The target was a NIPSNAP family protein from Actinomycetes, possibly a single domain of the full protein. The site was a stretch of helices and connecting loops that mixed hydrophobic side chains with charged ones.

Target sequence: MTTQLRIYTARPGRLDAWVQAWRTLVVPLRRRFGFEISGSWVDAERQQHIWVVSHPGPQSFEAANADYWRSPERIAMGLDPHEYLLSEEIRTVEPVL

The starting design, a 63-residue minibinder: RKLSPESFKKFKKFIDRYFDDPEFKKKIDSLSDKEIEEYFLKNGIEDPGEYLLRLKYIRKGNI

In silico complex, binder last:
Amino acid sequence: MTTQLRIYTARPGRLDAWVQAWRTLVVPLRRRFGFEISGSWVDAERQQHIWVVSHPGPQSFEAANADYWRSPERIAMGLDPHEYLLSEEIRTVEPVL
Amino acid sequence: RKLSPESFKKFKKFIDRYFDDPEFKKKIDSLSDKEIEEYFLKNGIEDPGEYLLRLKYIRKGNI
């Protein structure tokens, strides 16, 4: 099972709007494609949205991600990260618990 | 932001081929941003900048 830590740095004043759009649009669709979201946080000092996402299978994380991105729902979503975010950092991580 | 139904349908066919045809993917991945926008326009995909943005996020898997 692949797990990713994702760290998004928001543009000034855009963090709350980003998190609301992400919660409303991204989360339900990711779950429909079998992704598990094990946590989501904000770091207010750094203006970062942090979340952890896994795909338990049977598809690989990469295959499920491709299905998500090619879906009519994702293409039509109209969420433009450039309006909200300065940067996105993605790390593949392993659990220690 | 509403996308033209005609352009959306054409982009959906494009992205399905991109994922399903490795030689097509390799061809598209070799093009510059401007060349991809020109490809979209030639294939009737209006607002090519919008669809280029979607393709770039698909390649990164960021959102």

Every structure and every verdict on binding came from prediction, not measurement. Each mutant was built on the working design, meaning the best one so far, and compared with it. All mutations were in the binder.

## Mutant 1: R1M and D16E

R1M with D16E was predicted to be deleterious. Binder R1 had only grazed target D80 and E83, whereas D16, in helix 1, lay against target R70 and formed a salt bridge with it. Glutamate keeps the charge but reaches farther, which may have spoiled that pairing. The mutant could not be placed reliably on the target, however, and neither mutation was tested alone.

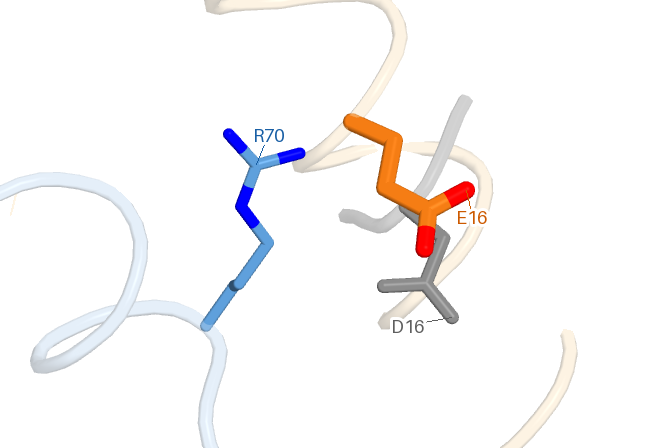
D16E beside target R70, with the old side chain in gray, the new one in orange and the target in blue. Each close-up shows one of several predicted models, with close polar atoms joined by dashes; only those that persist from model to model count as bonds in the text.

## Mutant 2: K12F

Computed binding went down with K12F. The helix 1 lysine had rested on target P72, close to the like charge of target R70. Removing that repulsion might sound helpful, but the phenylalanine version had no dependable binding mode. Perhaps a flexible chain fitted there better than a rigid ring.

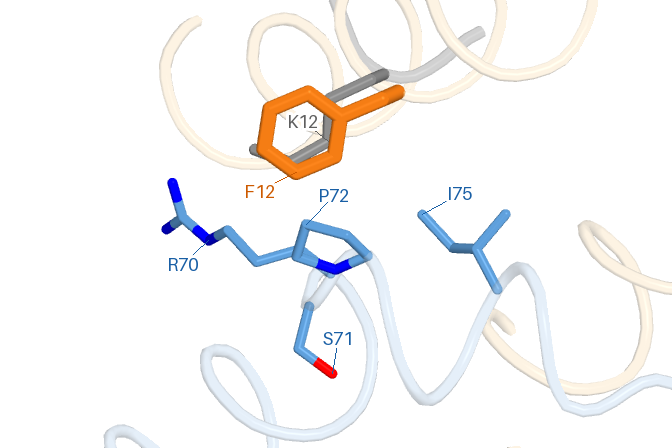
K12F with target R70, S71, P72 and I75.

## Mutant 3: R1N and I15Y

Pairing R1N with I15Y lowered predicted binding. Binder R1 was a peripheral loop residue, while I15 sat in helix 1 against target R70. A bulky tyrosine could have crowded that contact, although the modelled complex was too uncertain to show this and R1N may have contributed.

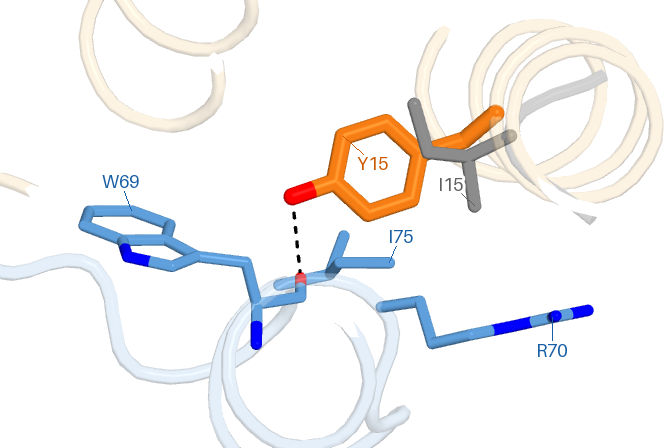
I15Y among target W69, R70 and I75.

## Mutant 4: D20S and N62H

The combination of D20S and N62H was also predicted to be deleterious. Binder D20 had supplied another salt bridge to target R70. N62, in the binder's terminal loop, had hydrogen bonded to target E88, touched I90, and used its backbone to bond with R6 and Y8. Serine cannot replace an acid's charge, which offered one explanation, but no trustworthy structure emerged and the two effects could not be separated.

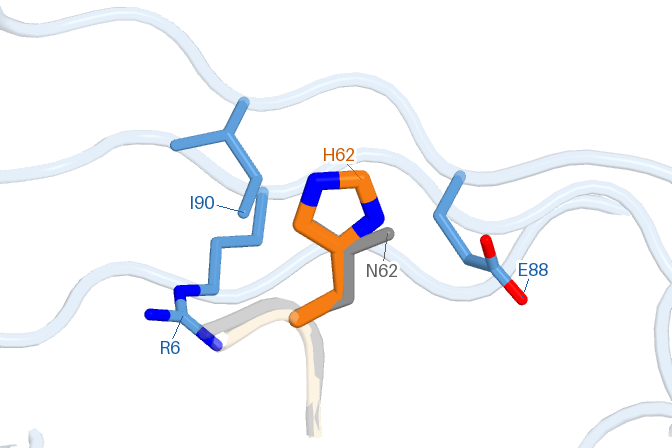
N62H near target R6, E88 and I90.

## Mutant 5: L3P

L3P reduced computed binding. This loop leucine had made only glancing contact with target I75, and the mutant's placement was uncertain, so the contacts did not explain the loss. Proline restricts the backbone and may have disturbed the approach to helix 1.

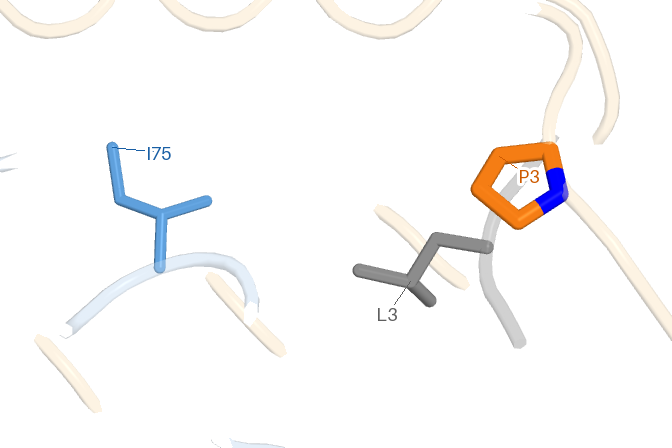
L3P and target I75.

## Mutant 6: R1Q and D20I

With R1Q and D20I, predicted binding fell. Binder R1 had little contact to lose, but isoleucine at position 20 could not keep the salt bridge to target R70. The new contacts were unresolved. Both mutants lacking D20 fared worse, suggesting that the acid mattered, though each carried a second mutation.

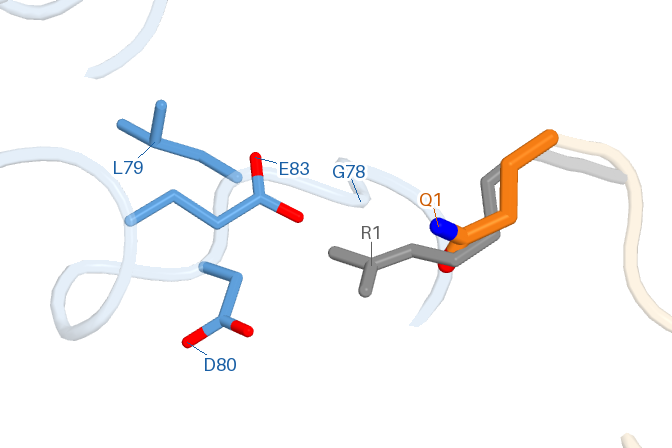
R1Q alongside target G78, L79, D80 and E83.

## Mutant 7: I15A and R54N

I15A plus R54N came out as deleterious in the prediction. Binder I15 had leaned on target R70, and R54, in helix 4, had hydrogen bonded to the backbone of target I75. Both replacements were shorter and may have fallen short of those partners, but there was no convincing model of the complex to check.

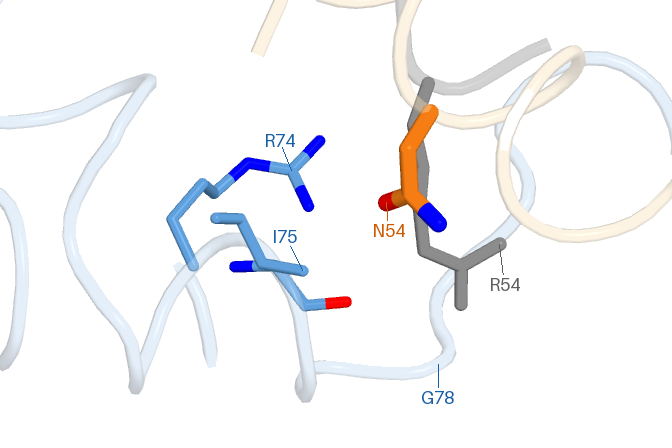
R54N with target R74, I75 and G78.

## Mutant 8: D16Q

On its own, D16Q sent computed binding down. Glutamine can hydrogen bond but lacks the charge that paired binder D16 with target R70, and the mutant found no well-defined position. Taken with the earlier glutamate mutant, this hinted that both charge and short reach suited the spot.

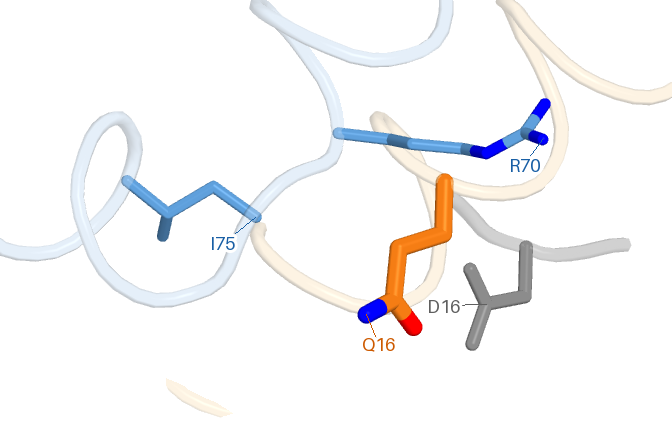
D16Q next to target R70 and I75.

## Mutant 9: F19W

F19W was predicted to weaken binding. The helix 1 phenylalanine had covered target A66 and R70, while the tryptophan version could not be docked with any certainty. Its larger ring system may have been too much for the space. The starting sequence remained the working design.

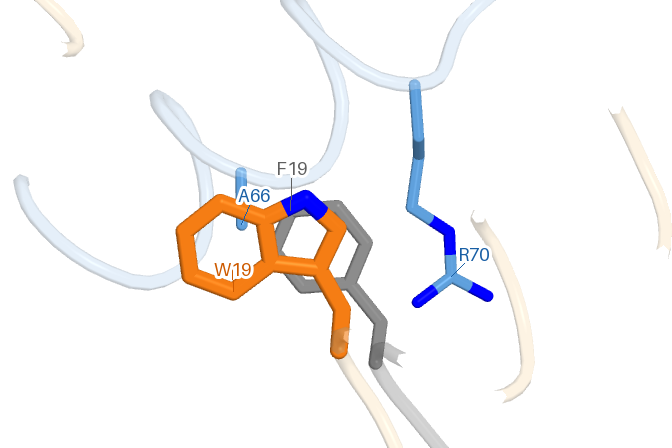
F19W beside target A66 and R70.

## Mutant 10: Y57Q

Y57Q was predicted to be beneficial. In helix 4, the tyrosine had contacted target W69 and P81 and hydrogen bonded to the backbone of target H82. Glutamine kept both packing contacts and gave up the hydrogen bond, so the contacts alone did not account for the gain. A slimmer, more flexible side chain may simply have been easier to accommodate. Y57Q was carried forward.

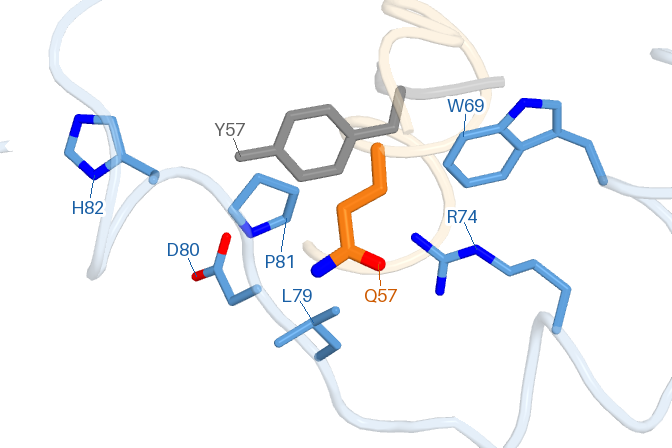
Y57Q surrounded by target W69, R74, L79, D80, P81 and H82.

## Mutant 11: K12W and R54F

Computed binding dropped sharply with K12W and R54F. Binder K12 had lain against target P72, and R54 had donated a hydrogen bond to the backbone of target I75, something a phenylalanine side chain cannot do. No reliable arrangement was found. Added bulk, the missing bond or both could have been responsible.

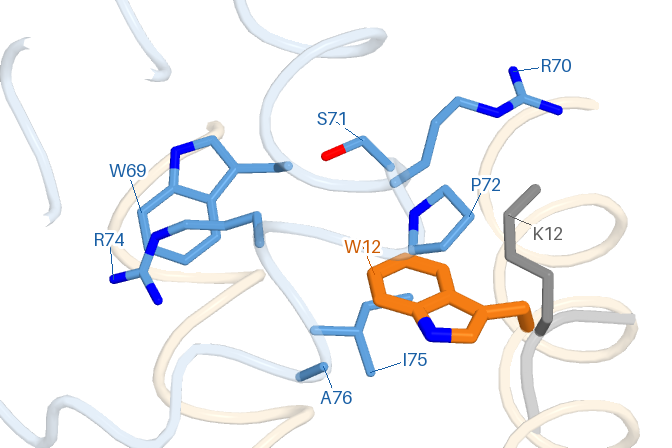
K12W, with the mutant overlaid on the earlier design's pose, near target residues including R70, P72 and I75.

## Mutant 12: G61I

G61I lowered predicted binding. The helix 4 glycine had only brushed the target, and isoleucine added packing against target A66 and W69, while binder K60 gained contact with target H82. In exchange, target E88 lost its salt bridge to binder K60 and its hydrogen bond to binder N62, and binder D16 stopped packing against target R70. Filling the local space apparently cost more elsewhere than it returned.

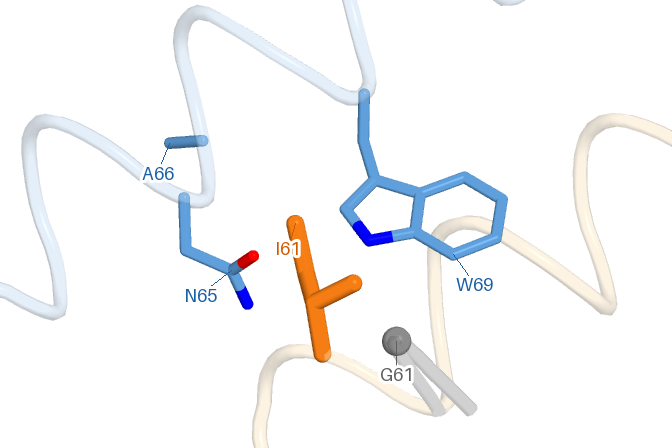
G61I with target N65, A66 and W69.

## Mutant 13: D16Y and Q57Y

Together, D16Y and Q57Y were predicted to be strongly deleterious. The first removed an acid that paired with target R70, and the second restored the less favored tyrosine beside target W69 and P81. The resulting contacts could not be trusted, but the direction agreed with the earlier single mutations at both positions.

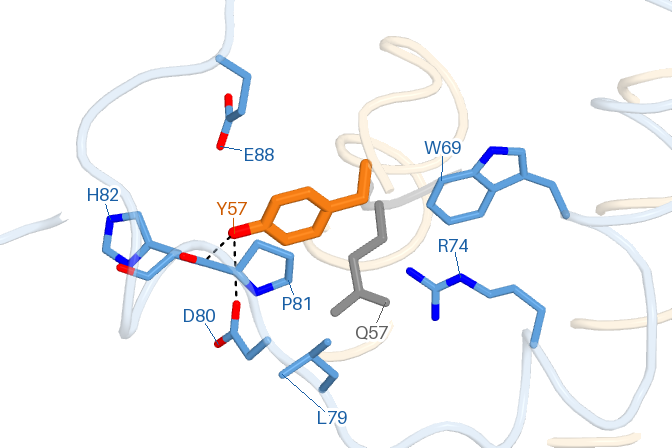
Q57Y among target residues including W69, D80, P81 and H82.

## Mutant 14: K12Q and R54N

K12Q with R54N caused a large fall in computed binding. Glutamine removed the like charge near target R70, while asparagine was probably too short to keep the bond to the backbone of target I75. The mutant's binding mode was unclear. Every replacement of binder R54 accompanied a loss, though none was made alone.

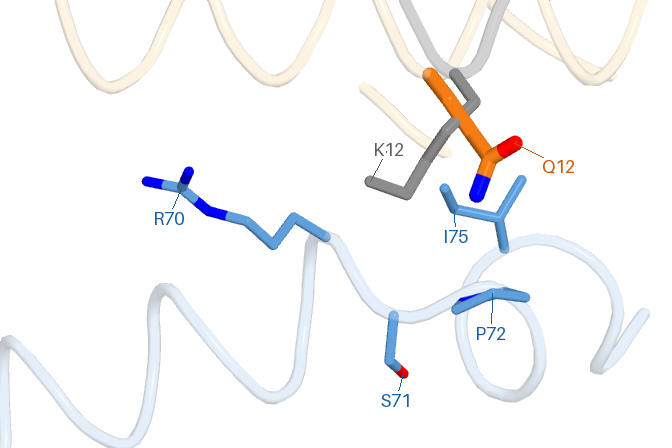
K12Q near target R70, S71, P72 and I75.

## Mutant 15: K60R

Computed binding went up substantially with K60R. The helix 4 lysine had formed a salt bridge with target E88. Arginine instead paired with target D80 and lay against H82, and the binder shifted on the target.

In the new position, binder R54 added packing against target I75, binder Q57 moved from target W69 and P81 to D80, and the backbone of binder G61 hydrogen bonded to target N65. Binder N62 lost its hydrogen bond to target E88. Arginine's broad, flat guanidinium group can engage a carboxylate while resting on a ring, which plausibly favored this arrangement. K60R joined Y57Q in the working design.

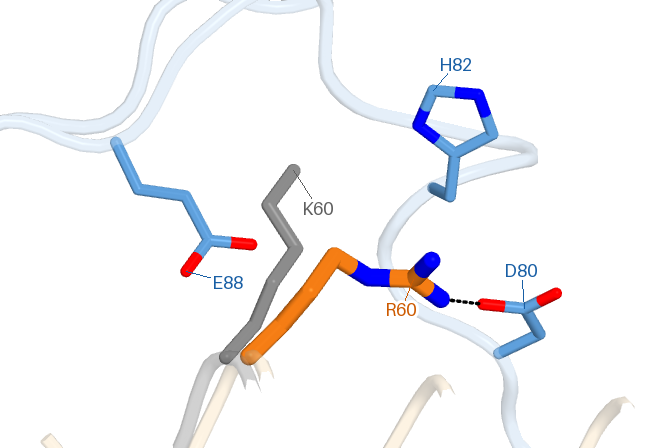
K60R with target D80, H82 and E88.

## Mutant 16: F19I

F19I was predicted to be highly deleterious. Phenylalanine had spanned target A66 and R70, but isoleucine reached only R70, and binder N62 also lost contact with target A66. A new salt bridge from binder R60 to target E88 did not compensate, nor did the separation of binder K12 from target R70. Since tryptophan had also fared worse, the position seemed to suit phenylalanine's particular size and shape.

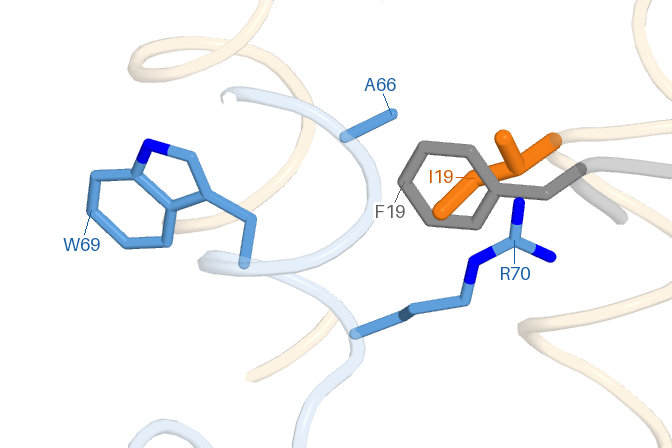
F19I beside target A66, W69 and R70.

## Mutant 17: R1K and I15V

R1K and I15V together raised predicted binding. Neither residue at binder position 1 held a lasting contact with the target. At position 15, valine kept the contact with target R70 and added one with I75. A compact branched side chain may have seated helix 1 better, consistent with the losses in the tyrosine and alanine mutants, although a contribution from R1K could not be excluded. Both mutations were kept.

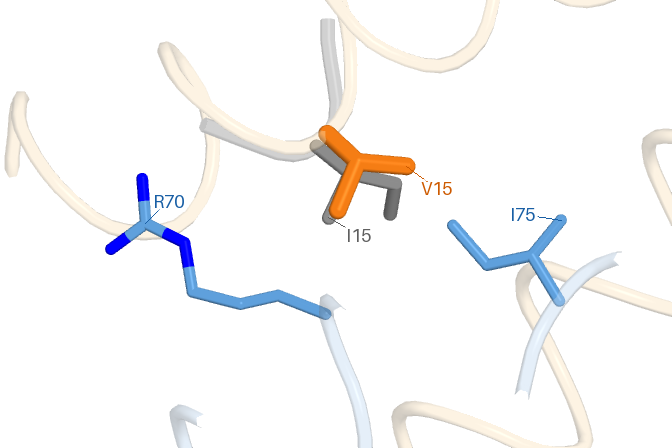
I15V with target R70 and I75.

## Mutant 18: R60L

R60L drove computed binding steeply down. Leucine could not form the salt bridge to target D80 and scarcely reached H82, and binder N62 lost its packing against target A66. Hydrophobic bulk appeared to be a poor substitute for arginine's charge and reach, so R60 stayed.

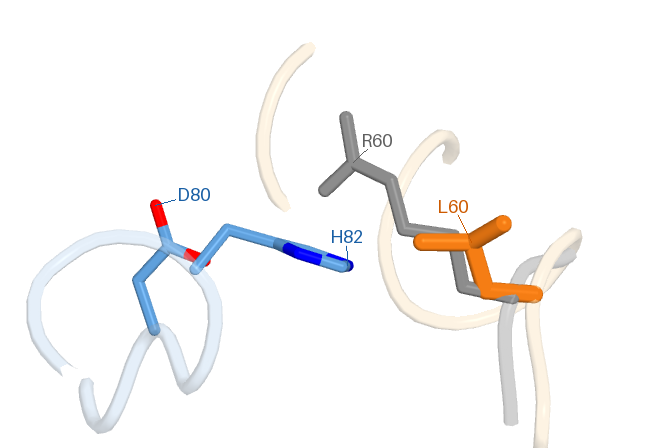
R60L next to target D80 and H82.

## The overall best design

Mutant 17 was the best design, carrying R1K, I15V, Y57Q and K60R, and its predicted binding was far better than that of the start.

Its sequence: KKLSPESFKKFKKFVDRYFDDPEFKKKIDSLSDKEIEEYFLKNGIEDPGEYLLRLKQIRRGNI

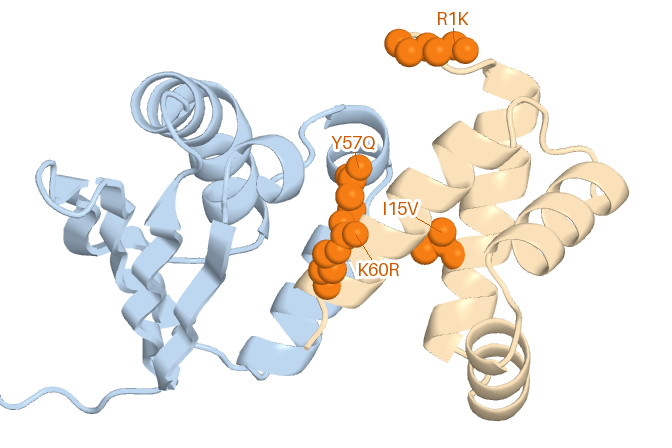
The whole final complex, with the target in pale blue, the binder in pale orange and side chains that differ from the start as orange spheres.

## What this target wanted from a binder

The predictions favored an interface carried by two binder helices. On helix 1, F8 covered target P72, I75 and A76, F11 met target I75, and the short acids D16 and D20 both paired with target R70. Binder position 19 did best with phenylalanine across target A66 and R70, and position 15 appeared to suit a small branched side chain. Binder K12, against target P72, was never improved on despite the nearby like charge.

On helix 4, the predictions favored arginine at position 60 to engage target D80 and H82, and glutamine over tyrosine at 57. They also preferred glycine at 61, whose backbone bonded to target N65 and W69, and probably arginine at 54 to reach the backbone of target I75.

The changes to avoid, by these predictions, were removing the acids facing target R70, putting aromatic rings at binder position 12 and perhaps 15 or 54, resizing F19, adding bulk at 61, placing proline at 3, and trading R60 for a hydrophobic residue.